Student: A glutamate in a loop, flanked by a leucine and a proline, stands out at this site on a BolA family transcriptional regulator from Pseudomonadota. How does the nanobody meet it?

The target: MTSTLDLIREKLAVLEPEHISLEDDSAAHAGHAGAREGGHYQLTIVSAAFTGLNRVARHRLVYQTLGELMQTRIHALAIQALSPDEL

The starting nanobody: QVQLVESGGGVVQPGRSLRLSCAASGSISSIKTMGWYRQAPGKQRELVASIFIPIGLINYADSVKGRFTISRDNSKNTMYLQMNSLKPEDTAVYYCYAIARIRTLSGRRRYNHYWGQGTQVTVSS

Modelled complex:
Amino acid sequence: MTSTLDLIREKLAVLEPEHISLEDDSAAHAGHAGAREGGHYQLTIVSAAFTGLNRVARHRLVYQTLGELMQTRIHALAIQALSPDEL
Amino acid sequence: QVQLVESGGGVVQPGRSLRLSCAASGSISSIKTMGWYRQAPGKQRELVASIFIPIGLINYADSVKGRFTISRDNSKNTMYLQMNSLKPEDTAVYYCYAIARIRTLSGRRRYNHYWGQGTQVTVSS
Repeated sequence: MTSTLDLIREKLAVLEPEHISLEDDSAAHAGHAGAREGGHYQLTIVSAAFTGLNRVARHRLVYQTLGELMQTRIHALAIQALSPDEL
Repeated sequence: QVQLVESGGGVVQPGRSLRLSCAASGSISSIKTMGWYRQAPGKQRELVASIFIPIGLINYADSVKGRFTISRDNSKNTMYLQMNSLKPEDTAVYYCYAIARIRTLSGRRRYNHYWGQGTQVTVSS
């Protein structure tokens, strides 16, 4: 019923993003071993939660926020995490 | 609209502890992130620790993880940095830092950045 995209947006809402763009990129990765399990996504997210964090810390915050979705629904996630003052 | 005042810096021997405080005042309900930065002479300012307040999510720089602890006391609008096992390389000016989300008269949201004046921490024999 609830799509993986909807679940991802719901989880990320706690970061109060100014902008969120989420694309299902699974078709572009068809034929790879991981792709047959689905769940390739590209995320762009703008949040004050990222300000002052380096790239590794921003990715960790996104992973922690998504929690179990990273093990159950998401095989691969490309992340562009920005603070509002970087636009 | 947000004022940040640091305290607790000083001179200590290696291996000792210090606790920094940052008192926040003004429009503090609008603060989304608070944290500590430090700047050693000749180096760039670097993040030490931060809290994303809406969910209490804490981040530490690798160089301080396990030795420093960030915390908040909401009743006093004060953030703390407990610095244990201090090393000479921790010598720096430590700055309190905050990001607040405010509404303009048009109802739009924007972010303001606030810095304290800094407090010197010196670790030497």

Tutor: That is target E16, counting sequentially along each chain without antibody numbering, and it forms a salt bridge with binder K32. The binder's CDR2 lies against target V14, L15, A49, L53 and L61, while CDR3 reaches target E18, A48, T51 and D85. All structures and binding changes here are computed predictions, unconfirmed by measurement.

Student: Each variant edits the binder's best sequence so far, the parent sequence. What about S50→G, F52→L and I55→S in CDR2?

Tutor: The combination is computed to be unfavorable. F52 rests on target L15 and A49, I55 on V14, and S50 grazes L53. Smaller side chains may cover that nonpolar patch less well, though no reliable pose emerges.

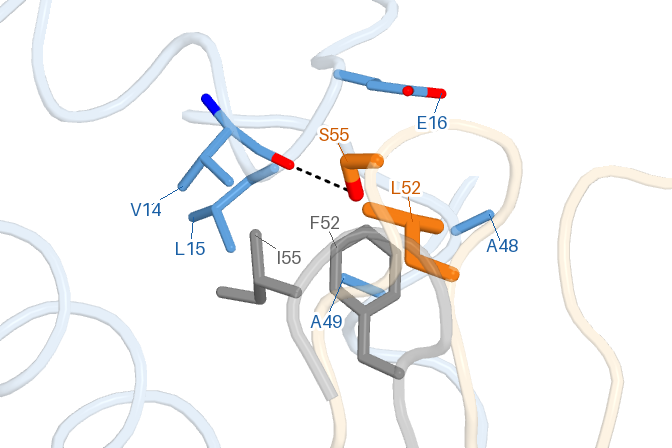
F52→L and I55→S near target V14, L15 and A49, with old side chains gray, new ones orange and target residues blue. Dashes in these pictures mark polar contacts in a single prediction; the discussion ignores those that don't recur across predictions.

Student: And F52→L with Y97→F and R101→L in CDR3?

Tutor: The calculation disfavors it. The ring on target L15 and A49 goes, as does the charge pairing with E18, and Y97, near target T51, loses its hydroxyl. The pose is uncertain, and any of these could matter.

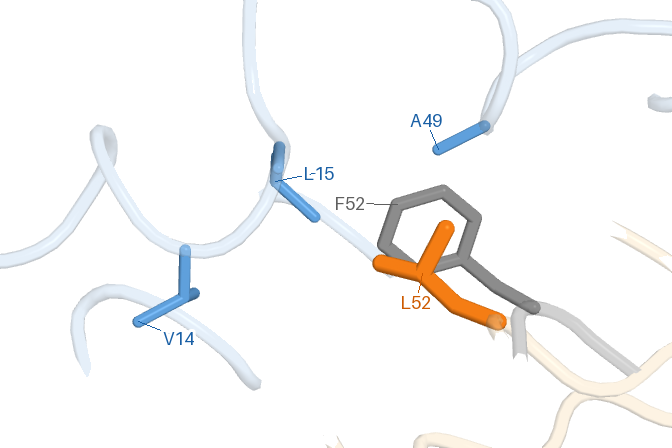
F52→L beside target V14, L15 and A49.

Student: How about S50→P with R109→K and Y111→L in CDR3?

Tutor: It is predicted to be roughly neutral, so the parent sequence stays. S50 and R109 make only glancing contacts, but Y111 hydrogen-bonds to target E18 and lies against A48 and P84. Leucine cannot make that bond, and without a dependable pose the tie is unexplained.

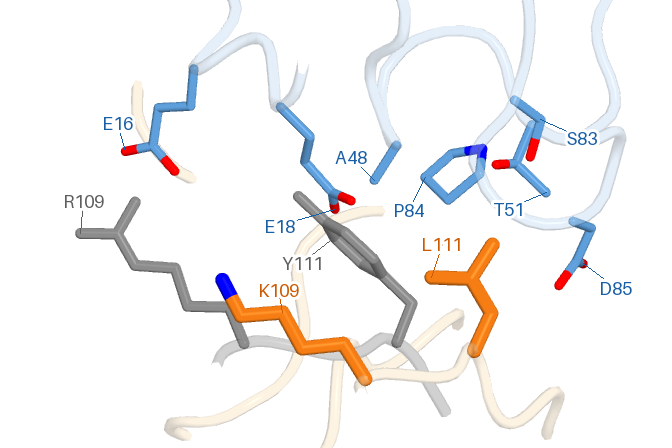
Y111→L and R109→K near target E18, A48 and P84.

Student: What of K32→R in CDR1, F52→Y, and N112→K in CDR3?

Tutor: This variant is predicted to stabilize the complex and becomes the parent sequence. R32 keeps the salt bridge to target E16 and also packs against it. Y52 still covers L15 and A49, and its hydroxyl can account for a new hydrogen bond to the V14 backbone. K112 makes no lasting contact. Elsewhere, binder R109 gains a bond to the target's P17 backbone, while R101 and Y111 lose theirs to E18, and T33 its bond to A48. No single edit can take the credit.

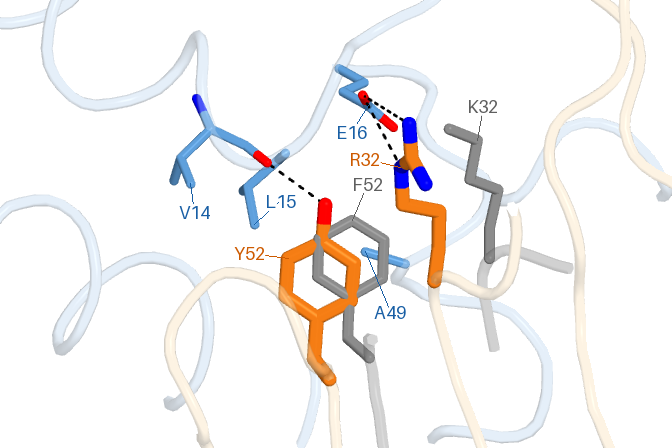
F52→Y and K32→R beside target V14, L15, E16 and A49.

Student: What happens with I55→F and N59→L in CDR2, plus H113→N in CDR3?

Tutor: They are disfavored by the calculation. F55 reaches target E16 as well as V14, and L59 touches L53, A57 and R60 but gives up asparagine's hydrogen bond to R60. N113 no longer brushes D85. The pose shifts and binder Y52 loses its bond to V14, so the added packing may cost polar contacts.

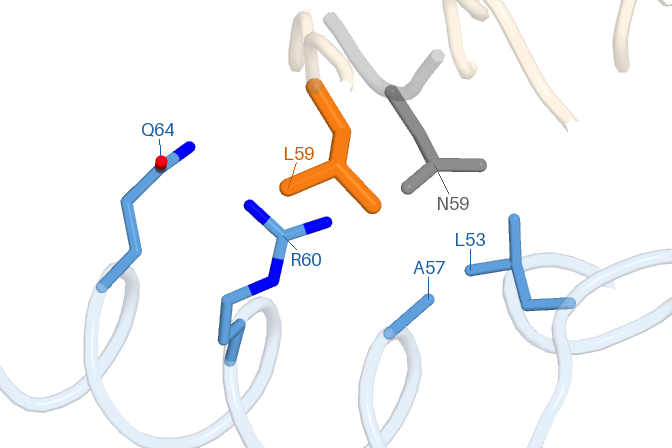
N59→L among target L53, A57, R60 and Q64.

Student: And N59→Y, Y111→L and H113→T?

Tutor: That set is computed to be strongly unfavorable, with no trustworthy pose. Tyrosine may crowd the spot where N59 meets target L53 and R60, and L111 lacks the ring that covers E18 and A48. H113 has only faint contacts to lose.

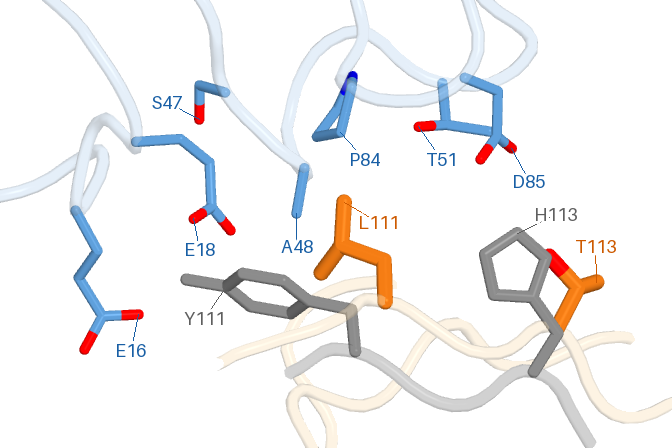
Y111→L and H113→T near target E18, A48, T51 and D85.

Student: What does Y97→F do alone?

Tutor: It is predicted to destabilize the complex greatly. Only a hydroxyl goes, from a residue that just skims target T51, yet the pose becomes unreliable. The contacts don't explain it.

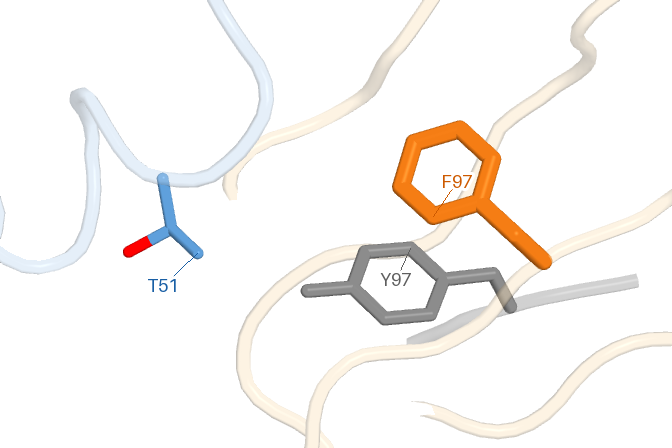
Y97→F beside target T51.

Student: And L57→P in CDR2?

Tutor: The calculation heavily disfavors it. Binder L57 leans on L61 and Q64 in a target helix. Proline has less reach and restricts the backbone, which may be why no clear pose forms.

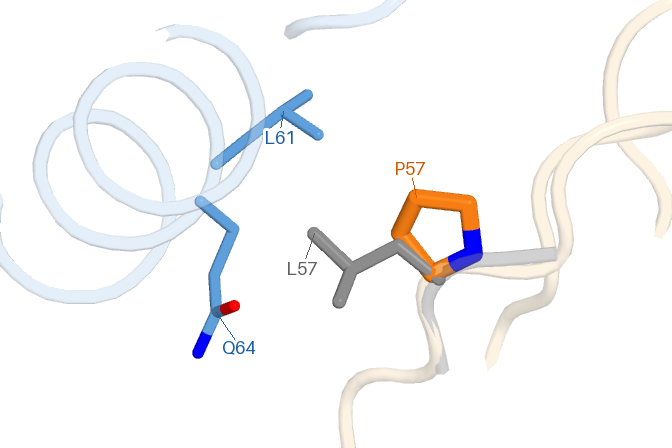
L57→P laid onto the parent sequence's pose, near target L61 and Q64.

Student: How do S50→F, I99→L in CDR3, and R101→N fare?

Tutor: Together they are computed to be very unfavorable, and the pose is unresolved. In the parent sequence, R101 pairs with target E16, I99 rests on T51 and S50 grazes L53. Lost charge or crowding at position 50 could be responsible.

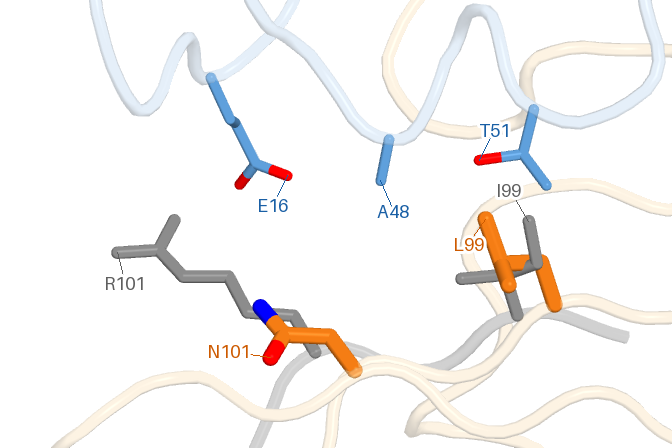
I99→L and R101→N near target E16, A48 and T51.

Student: What about Y97→A?

Tutor: This edit is predicted to destabilize the complex, though less than phenylalanine there. Alanine loses the light touch on target T51. Both replacements lack the hydroxyl, which may play a role the contacts don't reveal.

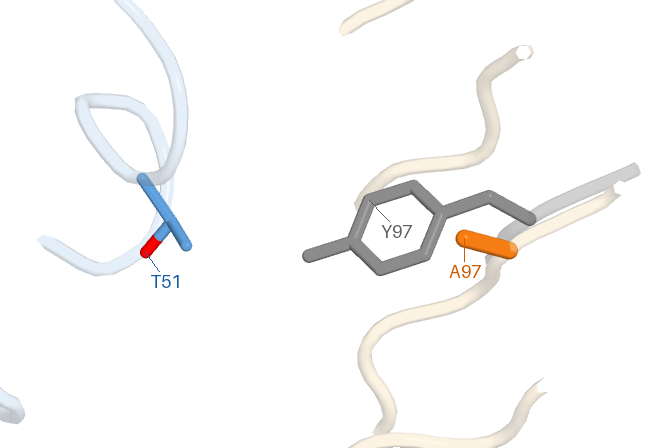
Y97→A beside target T51.

Student: And T33→I in CDR1 with I99→L?

Tutor: The pair is strongly favored by the calculation and is carried forward. T33 has no steady contact, whereas I33 packs against target A49, plausibly extending the nonpolar patch beside binder Y52. L99 keeps the contact with T51. Binder R109 and Y111 gain polar contacts with target E18, and H113 with D85. The two edits' shares can't be separated.

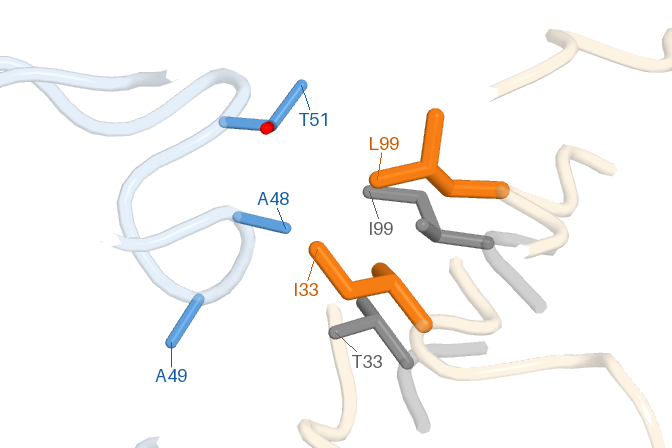
I99→L and T33→I beside target A48, A49 and T51.

Student: What comes of Y52→D and I55→F?

Tutor: They are predicted to destabilize the complex severely, leaving no credible pose. Y52 covers target L15 and A49 and bonds to the V14 and L15 backbone. Aspartate would put a negative charge on that nonpolar patch, near E16, while F55 adds bulk at V14.

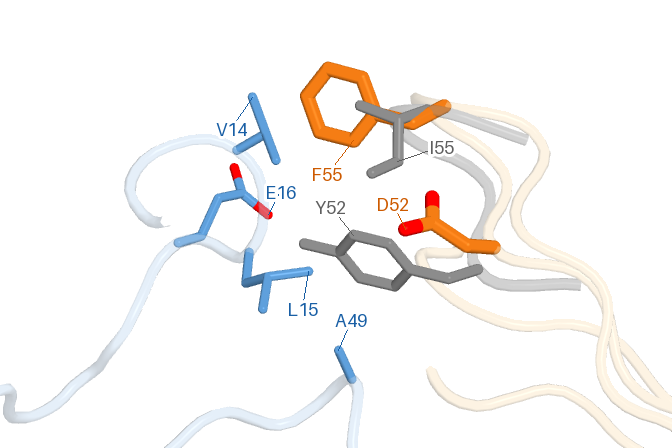
Y52→D and I55→F laid onto the parent sequence's pose, near target V14, L15, E16 and A49.

Student: And R32→N, I33→G and R109→H?

Tutor: The calculation disfavors them by a wide margin. The pose is in doubt, but the edits remove arginines that pair with target E16 and E18, along with the side chain on A49. An acidic loop probably suits neutral replacements poorly.

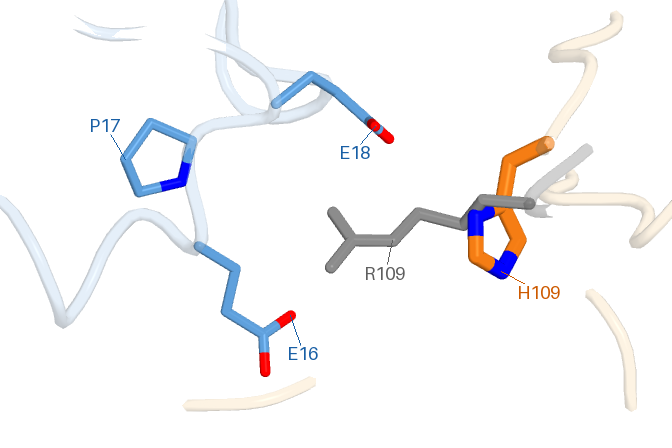
R109→H near target E16, P17 and E18.

Student: How about S50→D with R109→S?

Tutor: This is computed to be highly unfavorable. S109 hydrogen-bonds to target E18, but arginine's salt bridge, packing and bond to the E16 backbone are gone. D50 only brushes T51 and L53, with no positive partner among them. Either change could be costly.

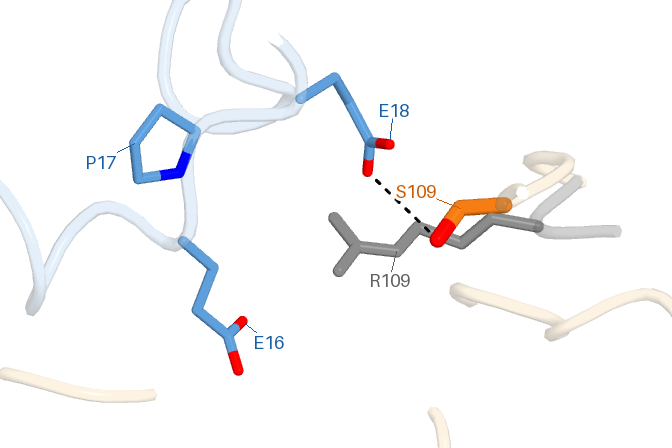
R109→S beside target E16, P17 and E18.

Student: And Y52→F, L57→N and N59→L?

Tutor: A large destabilization of the complex is predicted. F52 still covers target L15 and A49 and adds A48, but loses the backbone hydrogen bonds. L59 keeps L53 without the bond to R60, and N57 sets a polar group against L61. Binder I33 also leaves A49. Polarity seems misplaced across CDR2.

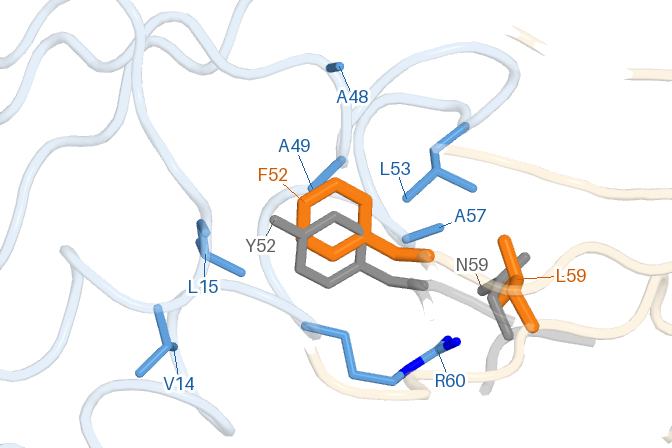
Y52→F and N59→L near target V14, L15, A49, L53 and R60.

Student: What does L57→F do?

Tutor: It is computed to be favorable and joins the parent sequence. Leucine now touches only target L61, while the ring spans R60, L61 and Q64. Broader cover of the helix likely outweighs the losses elsewhere, including binder R109's salt bridge to E18 and Y52's bond to L15.

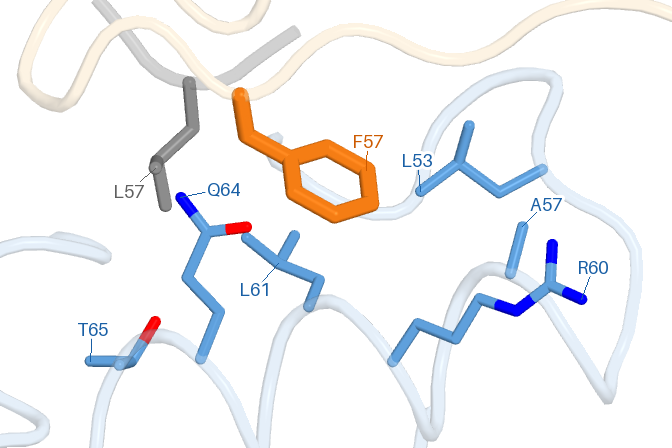
L57→F against target R60, L61 and Q64.

Student: And P54→W in CDR2 with Y97→I?

Tutor: These are strongly disfavored by the calculation. Where proline grazes target V14, tryptophan packs on V14 and L15, apparently displacing binder Y52, which leaves both for A49 and L61. I97 loses the touch on T51, and other replacements at 97 are unfavorable alone, so tryptophan may not be the only cause.

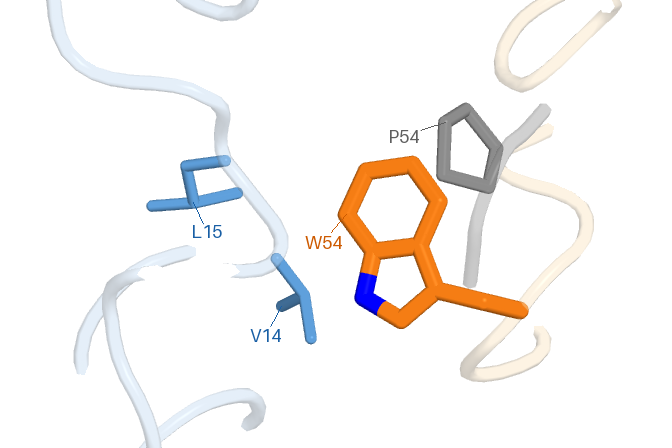
P54→W beside target V14 and L15.

Student: Which design comes out best?

Tutor: The one with K32→R, T33→I, F52→Y, L57→F, I99→L and N112→K. It is predicted to bind far better than the start, with a confidently modelled interface.

Its sequence: QVQLVESGGGVVQPGRSLRLSCAASGSISSIRIMGWYRQAPGKQRELVASIYIPIGFINYADSVKGRFTISRDNSKNTMYLQMNSLKPEDTAVYYCYALARIRTLSGRRRYKHYWGQGTQVTVSS

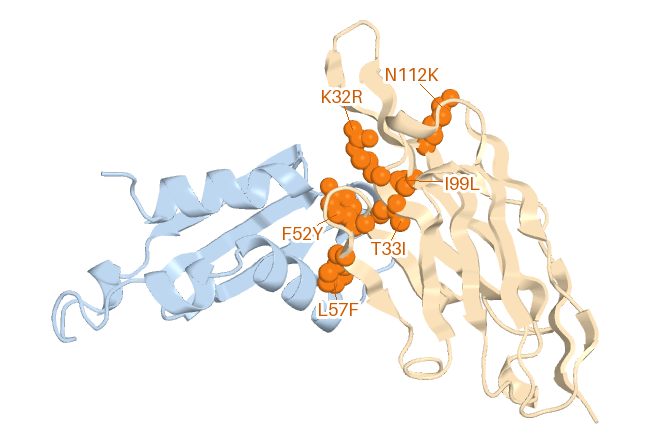
The final complex, with the target pale blue, the binder pale orange and side chains that differ from the start as orange spheres.

Student: So what does this target want?

Tutor: The predictions favor positive side chains at its acidic loop: binder R32 and R101 pair with target E16, and R109 bonds to the loop's backbone. Binder Y52 covers target L15 and A49 and bonds to V14, with nonpolar I33, I55 and L99 on A49, V14 and A48. The clearest single gain is an aromatic ring at binder 57, across target R60, L61 and Q64.

They also favor keeping binder Y97 and avoiding proline at 57. More tentatively, since these edits come in groups, they favor keeping N59 and the arginines, and avoiding aspartate at 50 or 52 and extra bulk at 54 or 55.